# Tuning a nanobody against a DUF2383 protein

The target is a DUF2383 domain-containing protein from Sporocytophaga, and the sequence shown may be one domain of it.

Target sequence: MKNKAVNSVNALNEILSSRQEAYRKAFSLTLARPVHELMHNHFRKSLILKEELNKIQGSTNIEDRFEISFSKNIWSDLGSAIENGGINKEQTVFDAFVQAEEGTIEDIAEIIENSPDADENSKAVLLRIKKEVSDDLKEIKSLWISE

Starting nanobody: QVQLVESGGGLVQAGGSLRLSCAASGRTSSIYAMGWFRQAQGKEREFVATILGFSGITYYTNSVKGRFTISRDDATNTVYLQMNSLKPEDTAIYYCAATTSFVEDADPFVNSKLYWGQGTQVTVSS

Predicted complex (target, then binder):
């Protein structure tokens, strides 16, 4: 059995946990100091975002979606590649994190779009998390350009 | 969940030019790399060009370097292959490909799950 219906809030929590772990594993890479500081900051941001998400855990009007788990897989694959020495170039690090962040943003947008009956607090939390991840993505892209 | 549609193929005289397009749809945020392969009659499909990730780094097979240029329009999720100074040996079906797997080397499609377009015929006459 390969298909699994997962509550979208629980799925996003798993995505954020994998995101956090990928950033933690990036601490072991030899990176320029500003890039290293960015990885540390985004690791800590993941904790904050999970706390925000916990405020709406158990909401009943958020739809289940199977494909949301694909961003978890991207983050998990990225974390494993870092751990196993499969990513060595700073450019590949940036490309991989950009891909994973874009996927996370799309997943959050899809949750919001597919949950029209979610209460206003739940929508506000999801929109806030999406904005924070989007700002993190902008930071990655800006740092790459300046480096 | 990713679909690719090629266009721009056709018949051209040696020395001429063509521009191939590949539009991606579906879950395009999952795409790490897009590229082009070609298959001449009686031969195996071979790598032509790829464009990677956010950085947009490009790689080409040796026989097309200096003649072909791959580019991307992120706003439309479309990848182009500008083919100049075409030779009869460039005659082939050209396939667009995409992968969701990240890799560092020049051939991100090896050992990756791939999405393929339908192919578009390019014929270069003598």
């Amino acid at each position: 059995m390969k298909n699994k219906a997962v509550n979208s809030v629980n799925a996003l929590n798993e995505i954020l946990s994998s995101r956090q772990e990928a950033y933690r594993k990036a601490f072991s890479l030899t990176l320029a100091r500003p890039v290293h500081e960015l990885m540390h900051n985004h690791f800590r941001k993941s904790l904050i975002l999970k706390e925000e998400l916990n405020k709406i855990q158990g909401s009943t009007n958020i739809e289940d979606r199977f494909e949301i788990s694909f961003s978890k897989n991207i983050w998990s694959d990225l974390g494993s590649a870092i751990e196993n020495g499969g990513i060595n170039k700073e450019q590949t690090v940036f490309d991989a994190f950009v891909q994973a962040e874009e996927g996370t943003i799309e997943d959050i947008a899809e949750i919001i779009e597919n949950s029209p009956d979610a209460d206003e607090n739940s929508k506000a939390v999801l929109l806030r998390i999406k904005k924070e991840v989007s700002d993190d993505l902008k930071e990655i892209k800006s740092l790459w350009i300046s480096e | 969940q990713v679909q690719l549609v090629e266009s721009g193929g056709g018949l051209v005289q040696a020395g001429g030019s063509l521009r191939l397009s590949c539009a991606a749809s579906g879950r395009t945020s999952s795409i790490y790399a897009m590229g082009w392969f070609r298959q001449a009659q009686g031969k195996e499909r071979e790598f032509v060009a790829t464009i990677l990730g956010f950085s947009g780094i490009t790689y080409y097979t040796n026989s097309v370097k200096g003649r072909f240029t791959i580019s991307r329009d992120d706003a439309t999720n479309t990848v182009y292959l500008q083919m100049n100074s075409l030779k009869p040996e460039d005659t082939a079906i050209y396939y667009c490909a995409a992968t969701t797997s990240f890799v560092e080397d020049a051939d991100p499609f090896v050992n990756s799950k791939l999405y393929w377009g339908q192919g578009t015929q390019v014929t270069v006459s003598s």

The site is mostly helical. Its acidic residues include Asp95, Glu102, Glu106, Asp107 and Glu110, with nonpolar surface at Ala96, Val98 and Trp144 and a loop from Gly86 to Lys89. All three of the nanobody's binding loops, CDR1 to CDR3, reach it. Numbering is sequential along each chain and follows no antibody scheme.

Every structure and outcome here comes from computation, and none from an assay. Each mutant is built on the best design so far, called the parent, and compared with it.

## F54R + F102R

The F54R + F102R mutant is a far poorer predicted binder. In the parent, CDR2's Phe54 lies against target Val98, Lys141 and Trp144, while CDR3's Phe102 covers target Leu78, Ala81, Ile87 and Ala96. The mutant cannot be placed reliably, plausibly because burying charge on these largely nonpolar patches is costly.

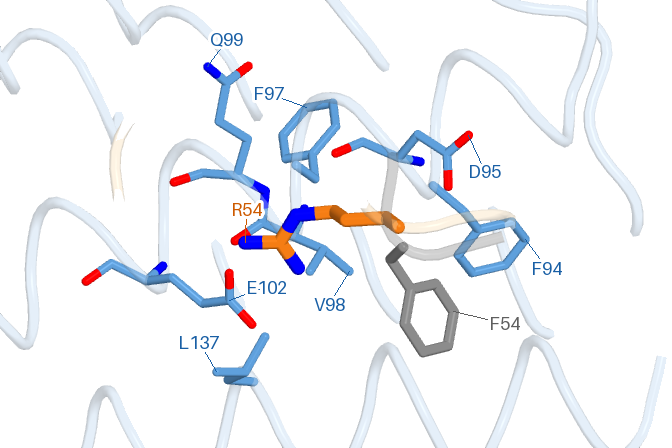
F54R overlaid on the parent's pose, with the old side chain gray, the new one orange, and target residues including Phe94, Asp95 and Val98 blue. Dashes in these pictures mark polar contacts in a single prediction; the discussion ignores those that don't recur across predictions.

## G53Q + S55Y

With G53Q + S55Y, predicted binding is much weaker. In CDR2, Gly53 has no steady target contact, but Ser55 hydrogen-bonds to target Asp95 through both backbone and side chain. No dependable pose emerges, and two larger residues may crowd this turn.

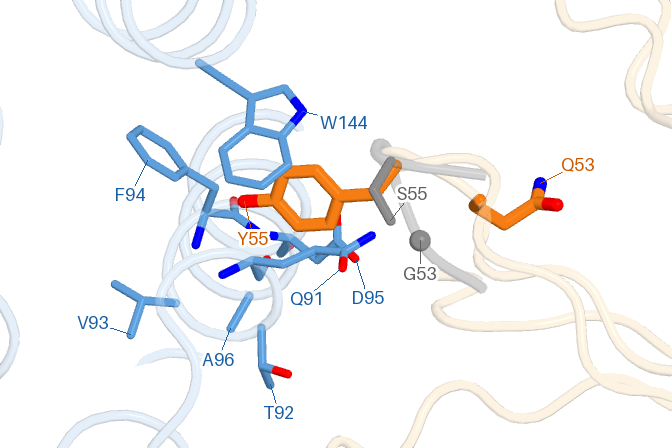
G53Q + S55Y overlaid on the parent's pose, near target Gln91, Asp95 and Trp144.

## S29D + E104D

S29D + E104D is computed to be strongly unfavorable. CDR1's Ser29 originally hydrogen-bonds to target Glu106, and CDR3's Glu104 to the backbone of target Asn88 and Lys89. The mutant's position is uncertain. Its Asp29 may be repelled by the target's acids, and its shorter Asp104 may fall short of the loop.

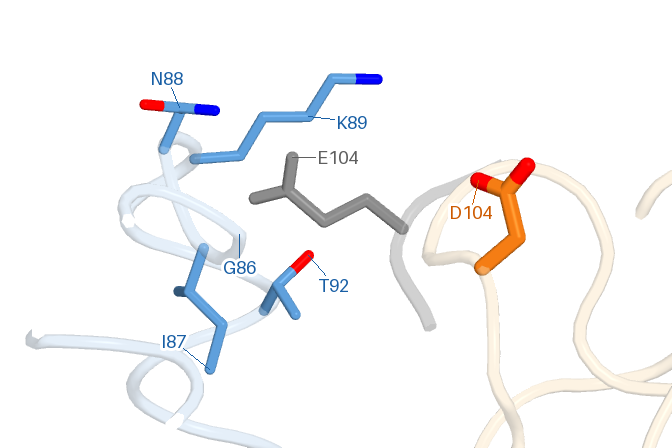
E104D overlaid on the parent's pose, beside target Ile87, Asn88 and Lys89.

## Y32N + S55Y

Predicted affinity is far lower for Y32N + S55Y. The parent rests Tyr32 of CDR1 against target Asp95 and Gln99, so both edits replace partners of that aspartate. Without a reliable pose, the loss of the ring cannot be separated from the loss of the serine.

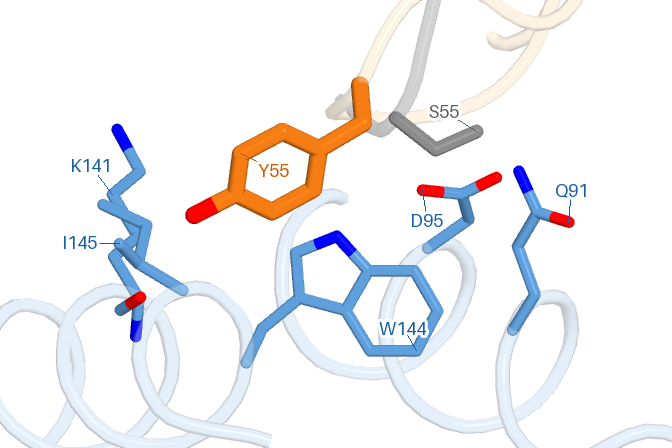
S55Y overlaid on the parent's pose, among target Gln91, Asp95 and Trp144.

## F54S + T100E

F54S + T100E gives a much poorer predicted binder, with no settled placement. Serine removes the binder ring that covers target Val98 and Trp144. In CDR3, Thr100 bonds to target Gln99 through its backbone; glutamate could keep that bond, but brings negative charge toward an acidic site.

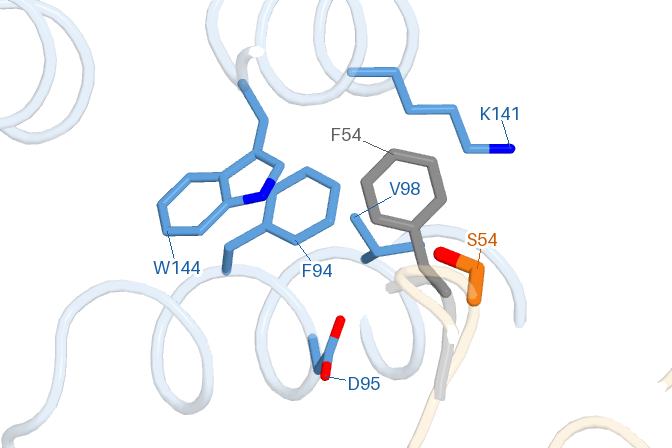
F54S with target Phe94, Val98, Lys141 and Trp144.

## T100D + F102M

Predicted binding is far weaker after T100D + F102M. An acid replaces the binder threonine beside target Gln99, and a flexible chain replaces the ring on target Leu78, Ile87 and Ala96. Either the charge or the flexibility could matter, but the modelled complex is too uncertain to tell.

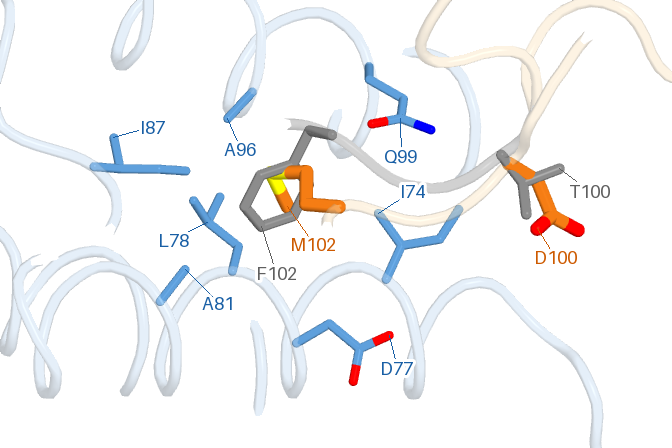
T100D + F102M with target Leu78, Ile87, Ala96 and Gln99.

## S29Y + T100N

The S29Y + T100N mutant has much lower predicted affinity and no trustworthy pose. The parent's Ser29 fits against target Glu102 and Glu106, where tyrosine may be too large. Asparagine changes the binder residue bonded to target Gln99 without adding charge, so charge repulsion cannot explain this loss.

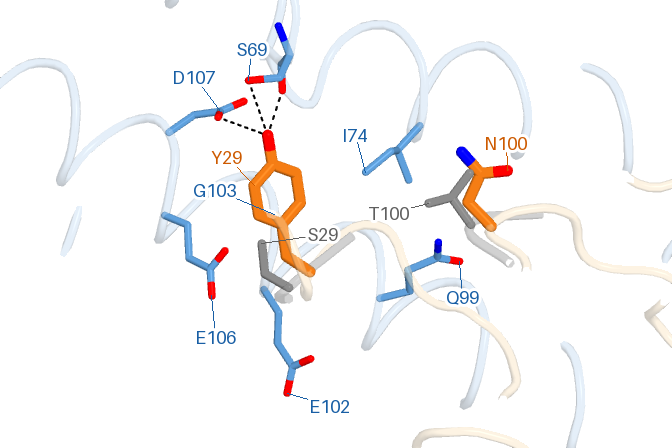
S29Y + T100N with target Gln99, Glu102 and Glu106.

## S29Y + S55M

S29Y + S55M is computed to be highly unfavorable. It removes the binder hydroxyls that bond to target Glu106 and Asp95, and the new contacts cannot be assigned. Small polar residues may suit these close approaches better than bulky ones. The starting design remains the parent.

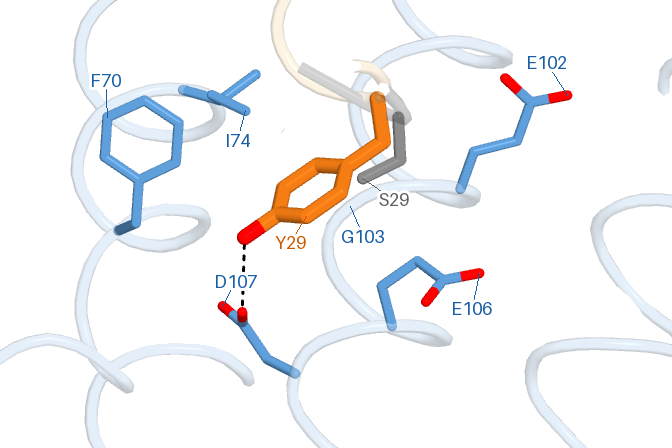
S29Y with target Glu102, Gly103, Glu106 and Asp107.

## T28R + F102I

The T28R + F102I mutant is a better predicted binder and becomes the parent. Its Ile102 keeps nonpolar contact with target Leu78, Ile87 and Ala96 while giving up Asp77 and Ala81. Binder Ser29 gains a backbone hydrogen bond to target Gln99. Position 28 in CDR1 has no steady contact before or after, although positive charge may complement the acidic helix. Neither edit can be credited alone.

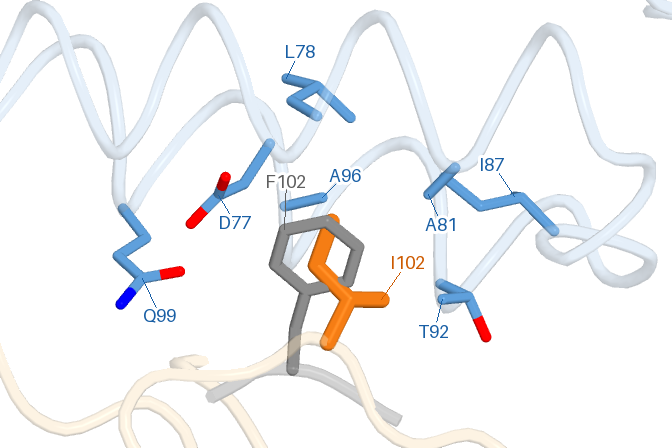
F102I with target Leu78, Ala81, Ile87 and Ala96.

## S30A + S55N

With S30A + S55N, predicted binding is weaker. In CDR1, Ser30 only grazes target Gln99, whereas Ala30 bonds to it through the backbone and touches target Phe70. Binder Asn55 keeps a hydrogen bond that this parent makes to target Gln91 and reaches Trp144, but loses the bonds to Asp95. That loss may outweigh the gains.

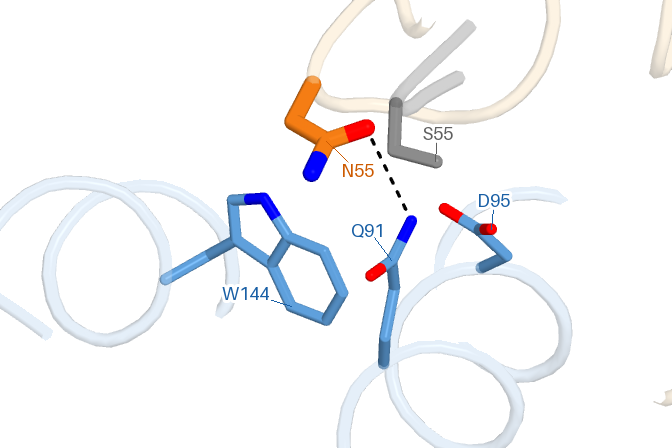
S55N with target Gln91, Asp95 and Trp144.

## S30Y + L52V

Predicted affinity is much lower with S30Y + L52V. Binder Ser30 and Leu52 merely brush target Gln99 and Asp95, respectively, yet the mutant has no reliable placement. Such faint contacts do not explain so large a loss.

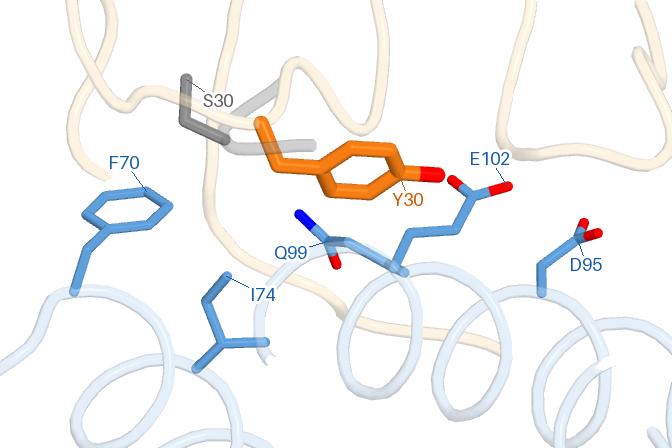
S30Y overlaid on the parent's pose, near target Phe70, Ile74 and Gln99.

## Y32F + S55N

Y32F + S55N is computed to be unfavorable. Binder Phe32 retains tyrosine's contacts with target Asp95 and Gln99 and adds Ala96. Binder Asn55 leans on target Trp144 but makes none of serine's hydrogen bonds to Gln91 and Asp95, which suggests that the cost lies in CDR2.

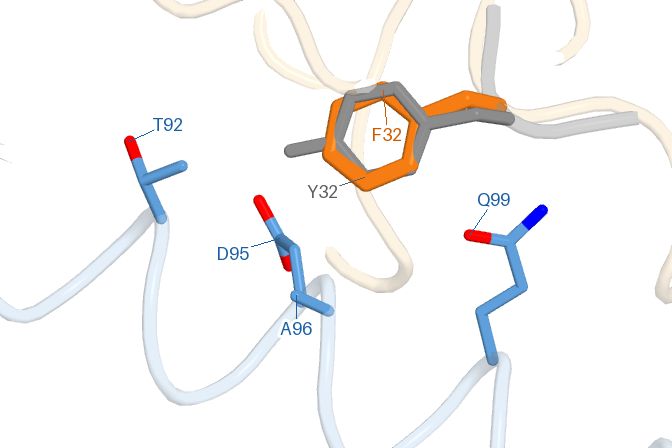
Y32F with target Thr92, Asp95, Ala96 and Gln99.

## Y32F + G53R

Y32F + G53R yields a far poorer predicted binder in a different pose. The ring at binder position 32 leaves target Asp95 and Gln99 for Lys72, Asn73 and Ile74. Where binder Gly53 just skims target Asp95, Arg53 engages target Ile74, Asp77 and Gln99. The original arrangement may lack room for a long side chain there.

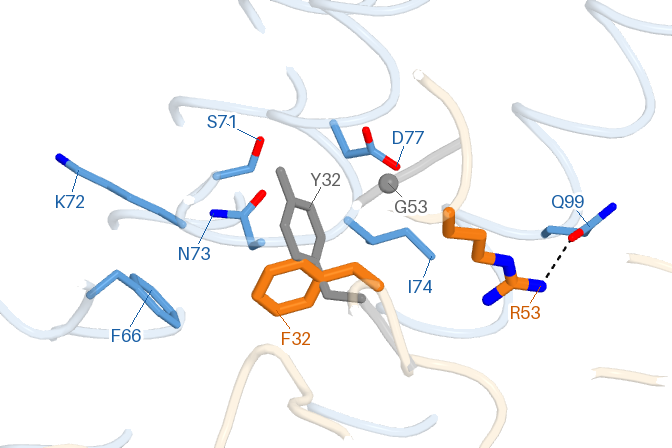
Y32F + G53R with the parent overlaid on the new pose, near target Lys72, Asn73, Ile74, Asp77 and Gln99.

## F54Y + T100P

Predicted affinity is higher for F54Y + T100P, and both edits join the parent. Binder Tyr54 preserves the ring's contacts with target Phe94, Val98 and Trp144 and the backbone bond to Asp95, and also meets Lys141. Binder Pro100 makes a backbone hydrogen bond to target Gln99, which threonine scarcely reaches in the outgoing parent; proline may help by stiffening CDR3.

Elsewhere, binder Arg28 gains a salt bridge to target Glu102 and a backbone bond to Glu106, though it nears the like charge of Lys141. Binder Tyr32 and Ser55 release target Gln99 and Gln91, respectively. The benefit may therefore be spread across the interface.

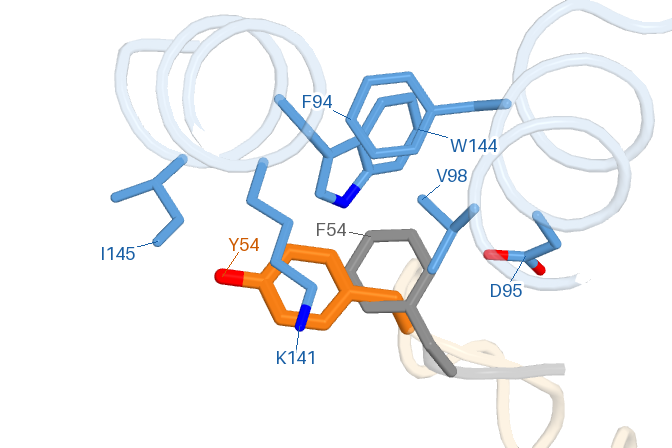
F54Y with target Phe94, Val98, Lys141 and Trp144.

## Y32F + S55N

On this parent, Y32F + S55N makes predicted binding much weaker. Binder Tyr32 and Ser55 both engage target Asp95, but the pose shifts and neither replacement holds a steady contact. Binder Arg28 also loses its salt bridge to target Glu102. The cost of the same edits appears to depend on the surrounding sequence.

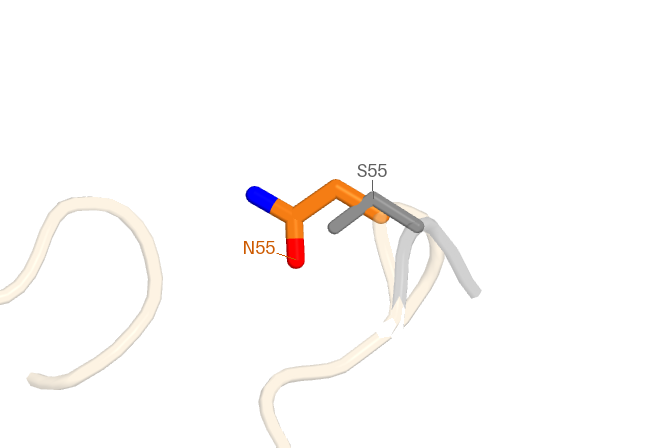
S55N with the parent overlaid on the new pose and no target residue near enough to draw.

## S30A + S55N

S30A + S55N is computed to be unfavorable on this parent too. Binder Ala30 lightly touches target Phe70, where serine has no steady partner. Binder Asn55 trades the hydrogen bonds to target Asp95 and contact with Trp144 for contact with Gln91, which binder Ile57 loses. The missing bonds are again a plausible cause.

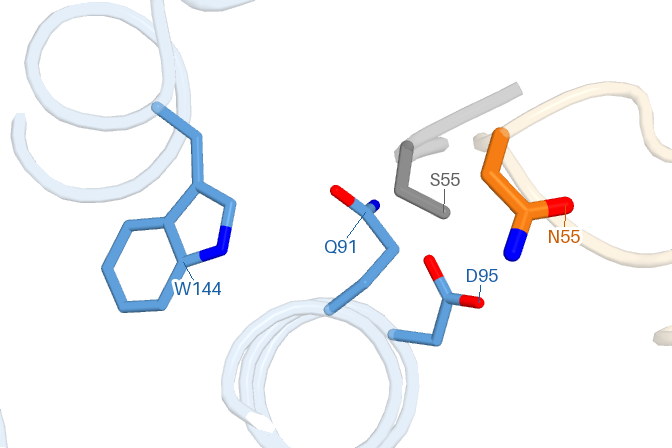
S55N beside target Gln91, Asp95 and Trp144.

## R27F + P100L

The R27F + P100L mutant has far lower predicted affinity. CDR1's Arg27 forms salt bridges with target Glu106, Asp107 and Glu110 and bonds to the backbone of Gly103, whereas Phe27 finds no steady partner. Binder Arg28 moves over to target Asp107 and Glu110, abandoning Glu102. Binder Leu100 keeps the backbone bond to target Gln99, so the lost arginine is the likelier cause.

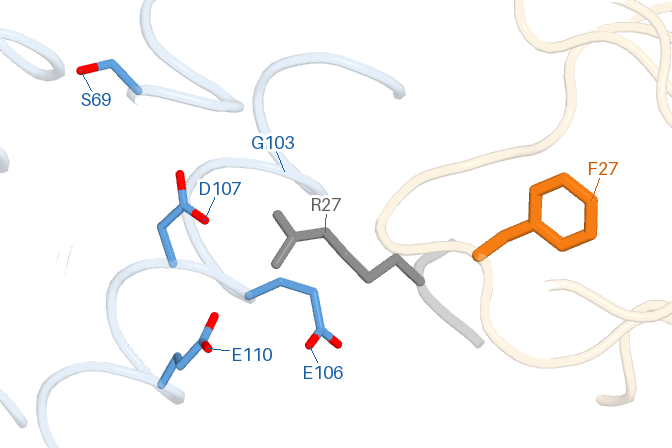
R27F with target Gly103, Glu106, Asp107 and Glu110.

## What the predictions favor

The best design carries T28R + F54Y + T100P + F102I. It is a far better predicted binder than the starting nanobody, although its interface is modelled with only moderate confidence.

Final sequence: QVQLVESGGGLVQAGGSLRLSCAASGRRSSIYAMGWFRQAQGKEREFVATILGYSGITYYTNSVKGRFTISRDDATNTVYLQMNSLKPEDTAIYYCAATPSIVEDADPFVNSKLYWGQGTQVTVSS

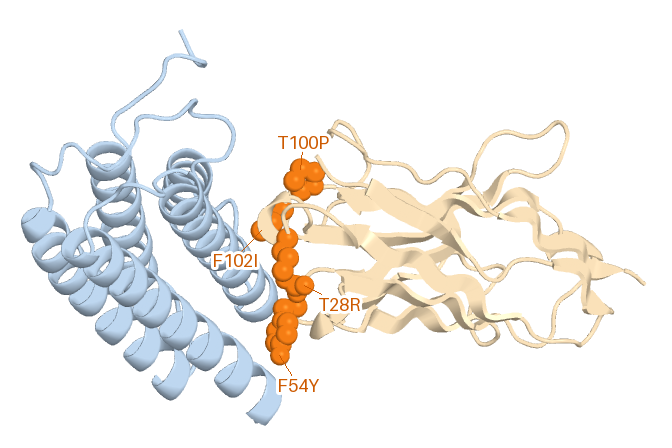
The whole final complex, with the target pale blue, the binder pale orange and side chains that differ from the start as orange spheres.

Because all edits come in pairs, preferences at single positions are inferences. In CDR1, the predictions favor arginines at 27 and 28 facing the target's acidic helix, a small hydrogen-bonding serine at 29, and tyrosine at 32. In CDR2, they favor glycine at 53, an aromatic ring at 54 against target Val98 and Trp144, and serine at 55 bonded to target Asp95. In CDR3, they favor proline at 100 beside target Gln99, a branched nonpolar residue at 102 against target Ala96, and glutamate at 104 reaching the target loop's backbone.

They argue against bulk at binder positions 29, 30 and 53, acids at 29 or 100, arginine on the nonpolar patches, and edits that cost binder Arg27 its salt bridges or binder Ser55 its hold on target Asp95.